# Substitutions in an antibody Fv against the anaerobic benzoate catabolism transcriptional regulator

The target is the bacterial anaerobic benzoate catabolism transcriptional regulator.

Target sequence: MESNILKTFGKNVRELRLSKGWSQEELARRCDLHRTYIGSIERHERNVSLINVELIAKALDVKICNLVED

Starting Fv, numbered sequentially along each chain: VH: QVQLVQSGAEVKKPGASVKVSCKASGYTYTDDQMNWMRQAPGQGLEWMGWIMIAEGVATYADKFQGRVTFTLDTSISTAYMELSRLRSDDTAVYYCARQDFGSKPVISYWGQGTLVTVSS VL: DVVMTQSPLSLPVTLGQPASISCRSSQSLLSSNGINDLHWYLQKPGQSPQLLIYLASNRASGVPDRFSGSGSGTDFTLKISRVEAEDVGVYYCMQIYTATYTFGQGTKLEIK

Structure prediction before any mutation:
Amino acid sequence: MESNILKTFGKNVRELRLSKGWSQEELARRCDLHRTYIGSIERHERNVSLINVELIAKALDVKICNLVED
Amino acid sequence: QVQLVQSGAEVKKPGASVKVSCKASGYTYTDDQMNWMRQAPGQGLEWMGWIMIAEGVATYADKFQGRVTFTLDTSISTAYMELSRLRSDDTAVYYCARQDFGSKPVISYWGQGTLVTVSS
Amino acid sequence: DVVMTQSPLSLPVTLGQPASISCRSSQSLLSSNGINDLHWYLQKPGQSPQLLIYLASNRASGVPDRFSGSGSGTDFTLKISRVEAEDVGVYYCMQIYTATYTFGQGTKLEIK
Repeated sequence: MESNILKTFGKNVRELRLSKGWSQEELARRCDLHRTYIGSIERHERNVSLINVELIAKALDVKICNLVED
Repeated sequence: QVQLVQSGAEVKKPGASVKVSCKASGYTYTDDQMNWMRQAPGQGLEWMGWIMIAEGVATYADKFQGRVTFTLDTSISTAYMELSRLRSDDTAVYYCARQDFGSKPVISYWGQGTLVTVSS
Repeated sequence: DVVMTQSPLSLPVTLGQPASISCRSSQSLLSSNGINDLHWYLQKPGQSPQLLIYLASNRASGVPDRFSGSGSGTDFTLKISRVEAEDVGVYYCMQIYTATYTFGQGTKLEIK
């Protein structure tokens, strides 16, 4: 089940990760998460927890608002 | 056993283009990064850019922007670097290099190098 | 571009003695989660470069423990506790903090 915010989050995570030249595995390592978790987020298949949103934002060196807004 | 095997040495005239190939074996191309570097005789390493293998998205160093293009042929596990409008100061050994699976974006595996000589 | 400055550029060392190489960046390489995006490579004569240290302080697989990396932000150091003959070559630091990577100029280590 897909929601608009999960689609926005997944898109923003993917675009920022690619701009850094990172694989999903590299982002996962920087977040201390599994690569399959990152993959599911980018595909909008997972309702990501707020704690994990913060971990991902820190790894990408951005504010949470940059990941959840269009 | 990751191996990167590059195409052979080339001699080119100023104004020409060169296309260096880099064939990967011992792993499946995944969401990794292929990097290209060069090293002029007696000089240091110079990064030219990377390409994200799964997405085909590339970034080039400013110095090479407009003259270099990275491409992929995933059906044969091969990456290419094409440098156009060659000058004599493009004479260098060109390397492809790829990230280790446990250490990304950490460039761990290097091709053997391809000497490109540009002379009139 | 981030400018990476190594010193010294030439490093003659007596066998068995320590060696130290400095790398300074024109901007901090420290991310907000505490990771320094700085690597060290060795290029032995006639060979392709090989990874020594990644993310400032982690030794790559197969690298002897006489090699160590330290530093954070803008100042980084590679140390060799006891130089051996096979350590001869050119050492490079490399930043990957920005999307466009840069190498230092290289430090040529020689046995005197």

Every verdict on binding here, like every structure, comes from a prediction rather than a measurement.

## VH D100→N / VH P105→G

Q: What happens when CDR-H3 takes VH D100→N / VH P105→G?

A: The variant comes out behind the starting sequence in the prediction. Originally, VH P105 rests against target E26, while VH D100 has no consistent partner on the target. The variant cannot be placed reliably, so contacts do not explain the result. Removing a charge and a rigid proline may unsettle the loop. The start remains the parent sequence, which is replaced only when a variant comes out ahead.

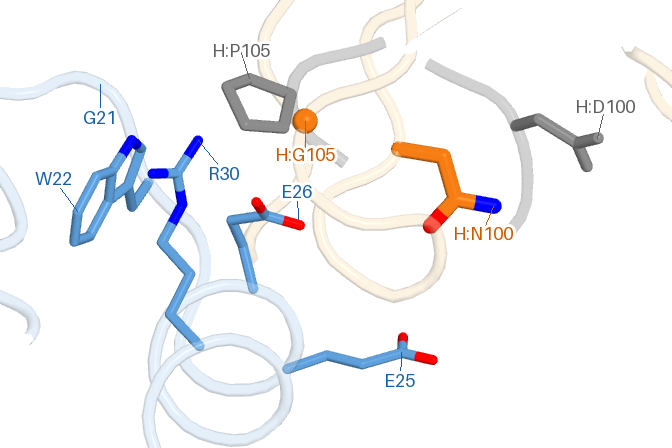
VH D100→N / VH P105→G overlaid on the parent pose near target W22, E26 and R30, with old side chains gray, new ones orange and target residues blue. These views use one predicted model apiece and draw its polar contacts as dashes; the description keeps to bonds found in a majority of the models.

## VL N33→L

Q: How does VL N33→L, in CDR-L1, fare?

A: The prediction puts it behind the parent sequence. VL N33 hydrogen-bonds to the backbone of target R30. Leucine is similar in size, but its side chain cannot form that bond, which may be why no dependable binding arrangement emerges.

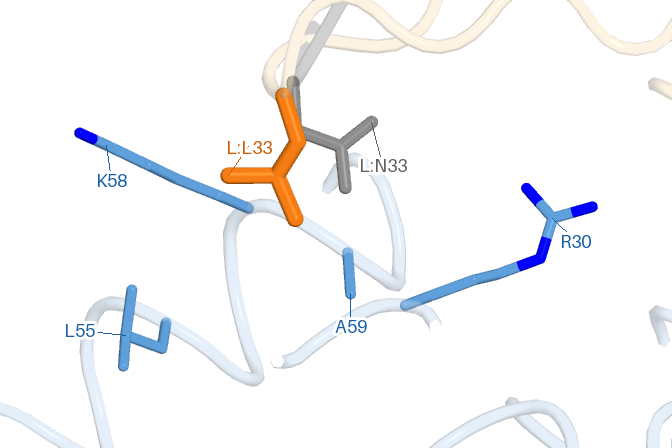
VL N33→L beside target R30, K58 and A59.

## VH S103→Y

Q: What does VH S103→Y do in CDR-H3?

A: It lands behind in the prediction. VH S103 makes no lasting contact with the target, and the variant's placement is uncertain. A bulky ring might crowd the interface or reshape the loop, but no contact establishes the cause.

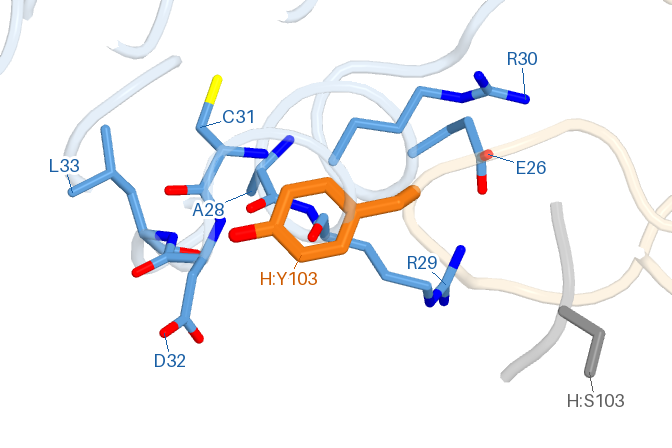
VH S103→Y overlaid on the parent pose near target E26, R29 and R30.

## VH D31→N / VL I96→V

Q: Where does VH D31→N / VL I96→V, in CDR-H1 and CDR-L3, leave the design?

A: It comes out about level in the prediction, and the parent sequence stays. VH D31 lies against target S23 and hydrogen-bonds to the backbone of target Q24, whereas asparagine only grazes S23. VL position 96 brushes target R30 with either side chain, and VH W50 gains packing against target S19. The aspartate's contacts may be dispensable, or offset by that gain.

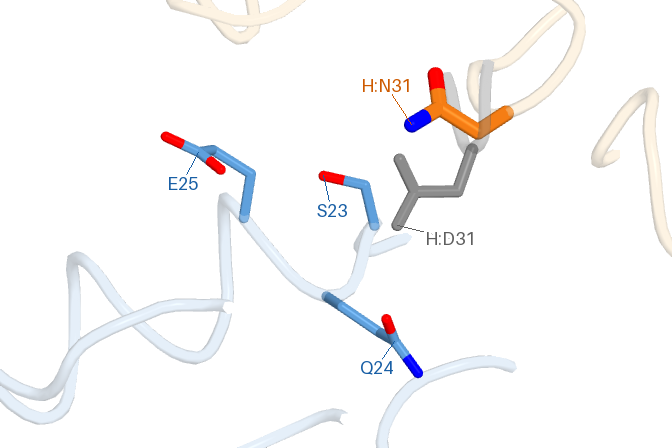
VH D31→N beside target S23, Q24 and E25.

## VH P105→G / VL S32→R

Q: What follows from VH P105→G / VL S32→R, in CDR-H3 and CDR-L1?

A: This variant comes out ahead in the prediction and becomes the parent sequence. VL S32 hydrogen-bonds to the backbone of target K58. The longer, positive arginine instead lies along target K58, D61 and V62, making a salt bridge and a backbone hydrogen bond with D61. VH G105 gives up proline's packing and only skims target E26 and R29.

Elsewhere, packing appears between VH F101 and target G21, VL S31 and target D61, and VL N33 and target K58. Charge pairing, a more flexible CDR-H3 or both could account for the gain.

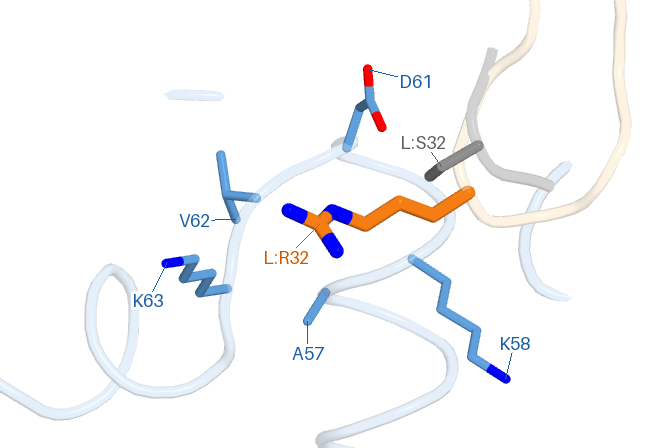
VL S32→R beside target K58, D61 and V62.

## VL S31→M / VL R32→E

Q: How does the design respond to VL S31→M / VL R32→E in CDR-L1?

A: It falls far behind in the prediction. In the parent sequence, VL S31 sits against target D61 and VL R32 pairs with that residue's charge. The variant has no trustworthy pose. Glutamate could repel target D61 and methionine could crowd it, but their effects cannot be separated.

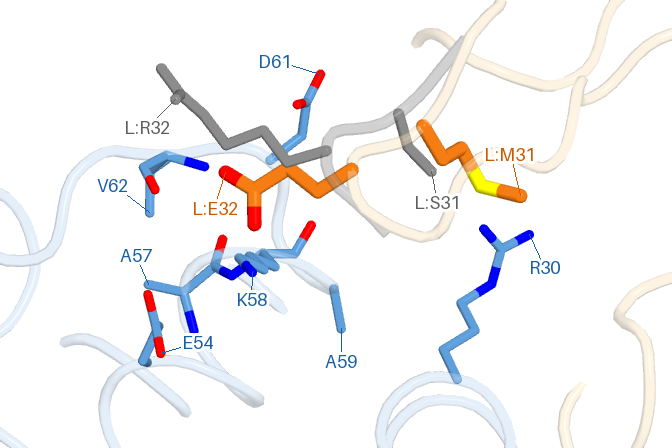
VL S31→M / VL R32→E overlaid on the parent pose near target K58, D61 and V62.

## VL N33→L with arginine alongside

Q: What does VL N33→L do now that its CDR-L1 neighbor is VL R32?

A: The prediction leaves it far behind the parent sequence. Here VL N33 both hydrogen-bonds to the backbone of target R30 and leans on target K58. With leucine, no convincing complex is found, suggesting that hydrophobic bulk cannot stand in for the polar contact.

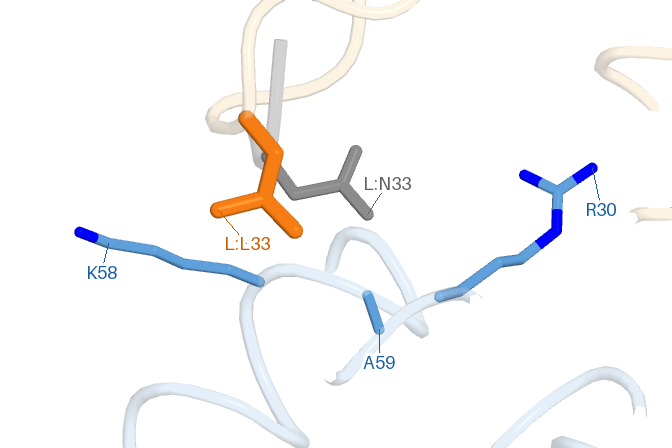
VL N33→L overlaid on the parent pose near target R30, K58 and A59.

## VH S103→D / VL S31→L

Q: What comes of VH S103→D / VL S31→L, in CDR-H3 and CDR-L1?

A: The pair finishes far behind in the prediction. In this parent sequence, VH S103 makes a backbone hydrogen bond to target R29, and VL S31 fits against target D61. An acid near target R29 might look attractive, yet the variant cannot be positioned with confidence. Either site may prefer a small, neutral residue.

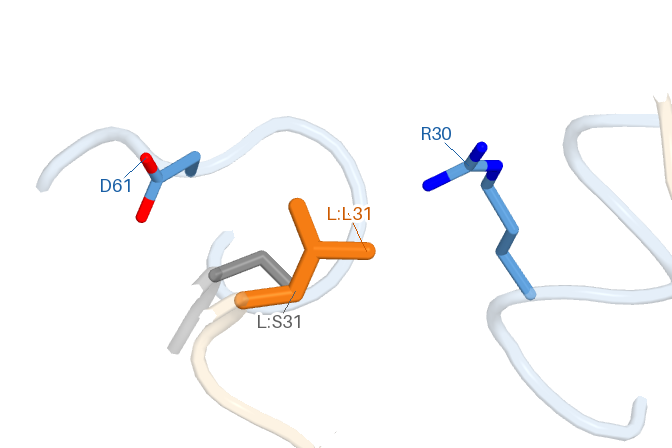
VL S31→L overlaid on the parent pose near target R30 and D61.

## VL R32→S / VL N33→D

Q: How does VL R32→S / VL N33→D, in CDR-L1, compare with the parent sequence?

A: It comes out far behind in the prediction. The substitutions remove the arginine that pairs with target D61 and the amide that bonds to the backbone of target R30. The variant's own contacts cannot be read reliably, and neither substitution can be blamed alone.

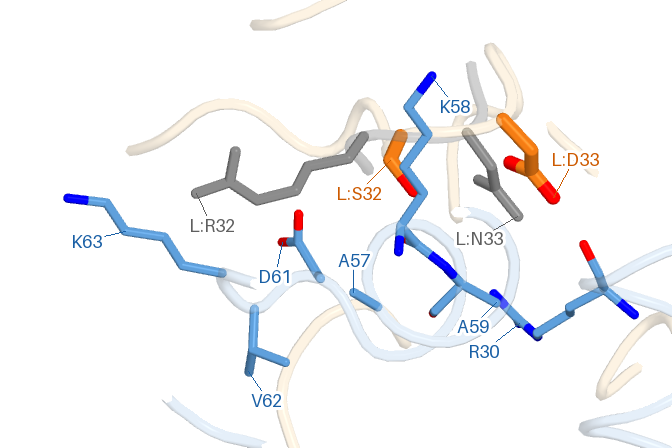
VL R32→S / VL N33→D overlaid on the parent pose near target R30, K58 and D61.

## VH D31→S / VL N33→S

Q: What is the effect of VH D31→S / VL N33→S, in CDR-H1 and CDR-L1?

A: In the prediction, this variant ends up behind. VH position 31 grazes target S23 before and after. VL S33 loses the hydrogen bond to the backbone of target R30 and only brushes target R30, K58 and A59, perhaps because serine is too short.

VL R32 gains a hydrogen bond to the backbone of target V62 but loses its salt bridge with target D61. Also gone are the packing of VL S31 against target D61 and the backbone hydrogen bond from VH F101 to target R29.

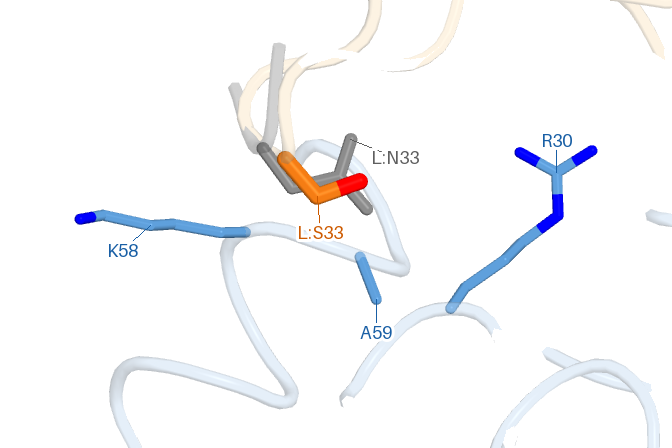
VL N33→S beside target R30, K58 and A59.

## VH Q99→R

Q: What happens with VH Q99→R in CDR-H3?

A: The prediction places it ahead, and it is carried into the parent sequence. Glutamine has no stable target contact, whereas arginine forms a salt bridge with target E26. That pairing plausibly outweighs the like charge of nearby target R30.

VL R32 also gains a hydrogen bond to the backbone of target V62. The variant prevails despite lost packing between VH M52 and target L18, VH F101 and target G21, and VL S31 and target D61.

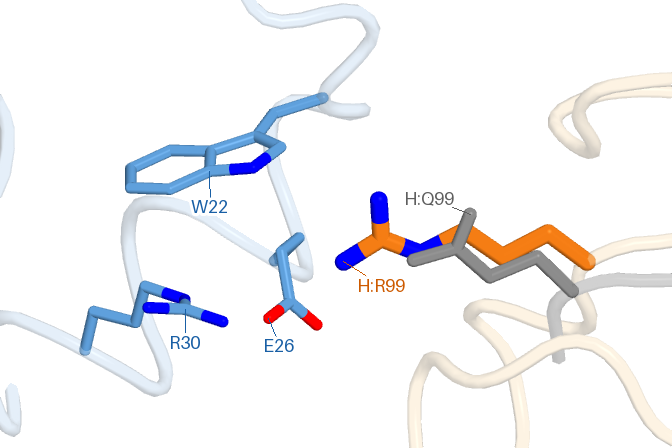
VH Q99→R beside target W22, E26 and R30.

## VH D31→H / VH G105→Y

Q: How does VH D31→H / VH G105→Y, in CDR-H1 and CDR-H3, turn out?

A: It drops behind in the prediction. Histidine, like aspartate, hardly reaches target S23. VH Y105 settles against target R29, which glycine only skims, but VH F101 and VH S103 lose their backbone hydrogen bonds to that residue. The ring may gain its packing at the expense of the loop's fit.

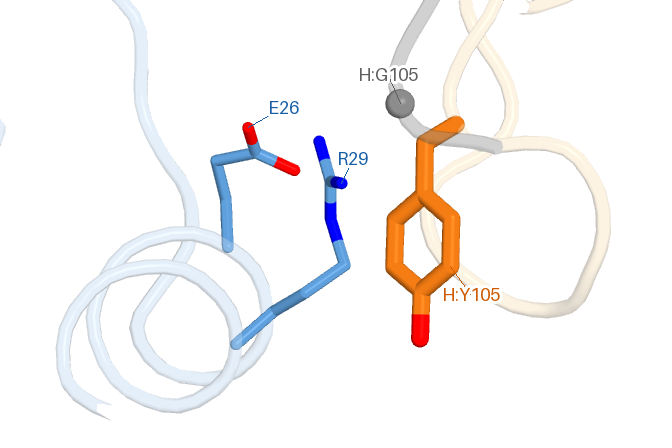
VH G105→Y beside target E26 and R29.

## VH E55→L / VL A99→L

Q: What results from VH E55→L / VL A99→L, in CDR-H2 and CDR-L3?

A: This pair trails far behind the parent sequence in the prediction. Beforehand, VH E55 rests on target L18, and VL A99 lightly meets target S19 and K20. Leucine might seem a good partner for target L18, but no reliable arrangement emerges. Lost charge in VH or added bulk in VL could be responsible.

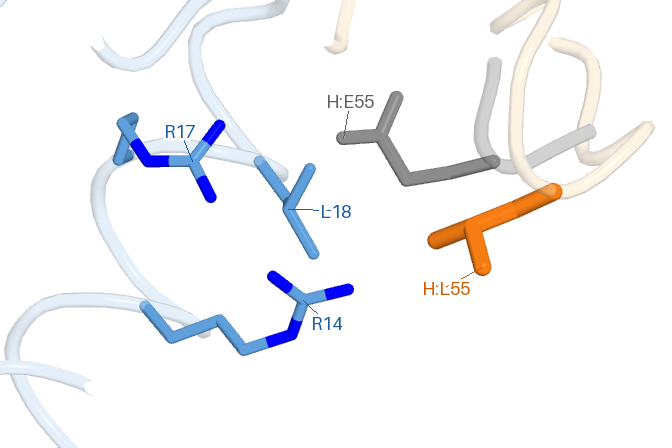
VH E55→L beside target R14, R17 and L18.

## VH W50→Y / VH F101→E

Q: Where does VH W50→Y / VH F101→E, in CDR-H2 and CDR-H3, rank?

A: The prediction ranks it far behind. VH W50 covers target S19, K20 and G21, while the smaller tyrosine packs only against G21 and hydrogen-bonds to its backbone. VH F101 lies across target W22, S23 and E26, with a backbone hydrogen bond to target R29, while glutamate merely grazes target E25. VH S103 also loses its backbone bond to target R29. Reduced aromatic coverage and an acid placed near target acids are both plausible costs.

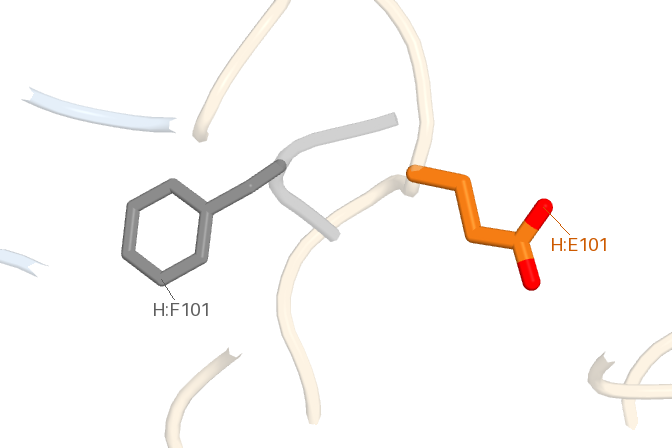
A close-up of VH F101→E, with the parent binder overlaid on the variant's pose.

## VH G102→S / VL R32→S

Q: What does VH G102→S / VL R32→S do, in CDR-H3 and CDR-L1?

A: It moves ahead in the prediction, and both substitutions enter the parent sequence. VH G102 brushes target E25, whereas serine there has no persistent target contact. VL R32 lies against target K58 and D61 and bonds to the backbone of target V62. The restored VL S32 nestles against target K58 and hydrogen-bonds to its backbone.

VH M52 regains its packing against target L18, while VL Y97 loses a hydrogen bond to target D61. These exchanges do not clearly explain the gain. VH S102 might steady its loop, but it is not tested alone.

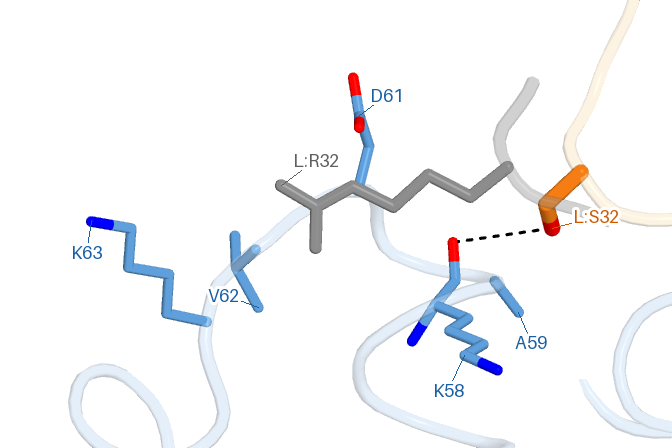
VL R32→S beside target K58, D61 and V62.

## VL N33→D

Q: How does VL N33→D, in CDR-L1, fare by itself?

A: The variant comes out behind in the prediction. Asparagine's hydrogen bond to the backbone of target R30 gives way to a glancing contact. Aspartate has nearly the same shape but lacks the amide donor, which suggests that this site needs a hydrogen bond donated to the target's backbone. Farther away, VH W50 loses its packing against target S19 and K20, and VH R99 loses its salt bridge with target E26.

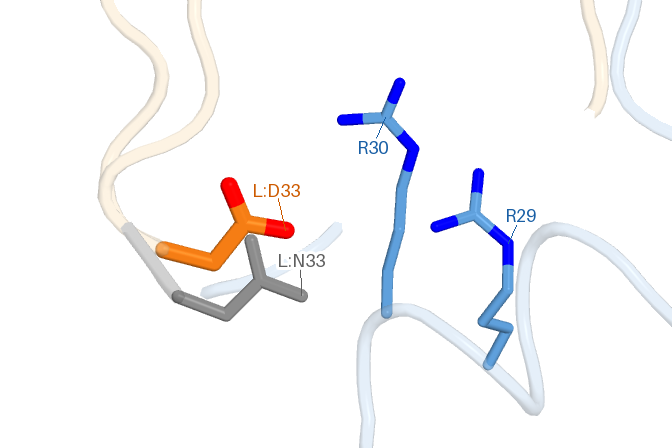
VL N33→D beside target R29 and R30.

## VH E55→W / VL A99→L

Q: What follows from VH E55→W / VL A99→L, in CDR-H2 and CDR-L3?

A: The prediction puts this variant far behind. In the parent sequence, VH E55 forms a salt bridge with target R17 and rests on target L18. Tryptophan lies against target R14 and L18 but cannot pair charges. VL L99 presses on target K20, which alanine scarcely reaches.

VH D31 gains packing against target S23, but VH M52 loses it against target L18 and W22. The added bulk may displace more useful contacts. Both variants at VH position 55 also carry VL A99→L, so the cause remains unresolved.

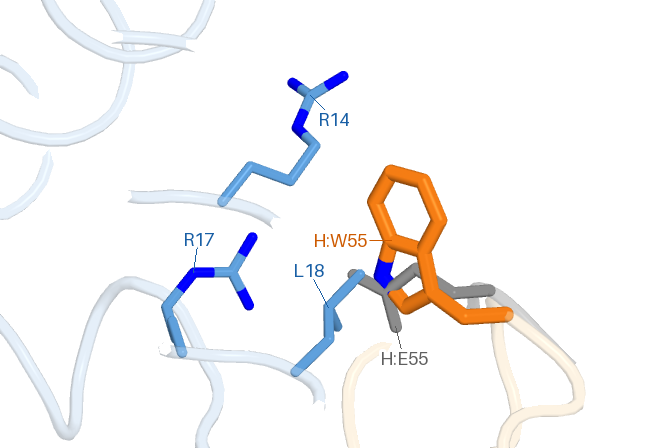
VH E55→W beside target R14, R17 and L18.

## VH Q99→R / VH G102→S / VH P105→G

The best design overall carries VH Q99→R / VH G102→S / VH P105→G, with VL position 32 back at its original serine. It comes out far ahead of the start in the prediction, and its interface is modelled with confidence.

Final sequence: VH: QVQLVQSGAEVKKPGASVKVSCKASGYTYTDDQMNWMRQAPGQGLEWMGWIMIAEGVATYADKFQGRVTFTLDTSISTAYMELSRLRSDDTAVYYCARRDFSSKGVISYWGQGTLVTVSS VL: DVVMTQSPLSLPVTLGQPASISCRSSQSLLSSNGINDLHWYLQKPGQSPQLLIYLASNRASGVPDRFSGSGSGTDFTLKISRVEAEDVGVYYCMQIYTATYTFGQGTKLEIK

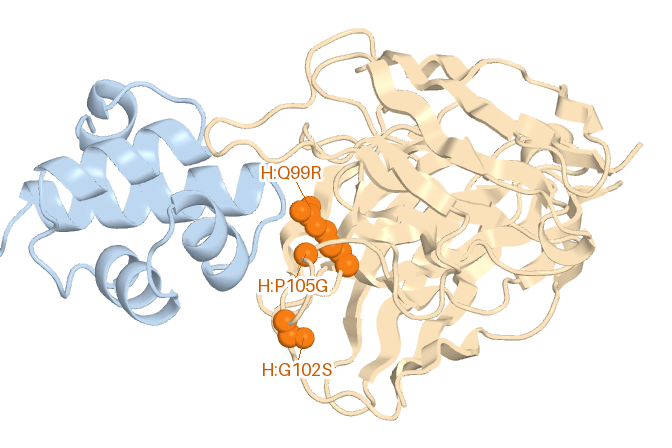
The whole final complex, with the target pale blue, the binder pale orange and the side chains that differ from the start as orange spheres.

## What this target wants from a binder

The predictions favor broad nonpolar side chains over the target loop from G21 to S23 and its flanking helices. VH W50 covers target S19 to G21, VH M52 meets target L18, G21 and W22, and VH F101 spans target W22, S23 and E26.

Around that patch, they favor complementary charges: VH R99 with target E26, VH E55 with target R17, and VL D37 with target R30. Of these, only VH R99 is supported by an isolated substitution.

Hydrogen bonds complete the modelled interface. VH Q33 reaches the target backbone at G21, VL S32 at K58 and VL N33 at R30, while the backbones of VH F101 and VH S103 hold target R29. Asparagine is preferred at VL position 33 in every comparison, whereas both serine and arginine at VL position 32 appear in variants that come out ahead.

The predictions argue against replacing VL N33 or putting tyrosine at VH position 103. On the less certain evidence of paired substitutions, they also disfavor acids at VL position 32 and VH positions 101 and 103, a smaller ring at VH position 50, and bulky hydrophobic or aromatic side chains at VH positions 55 and 105 and VL positions 31 and 99.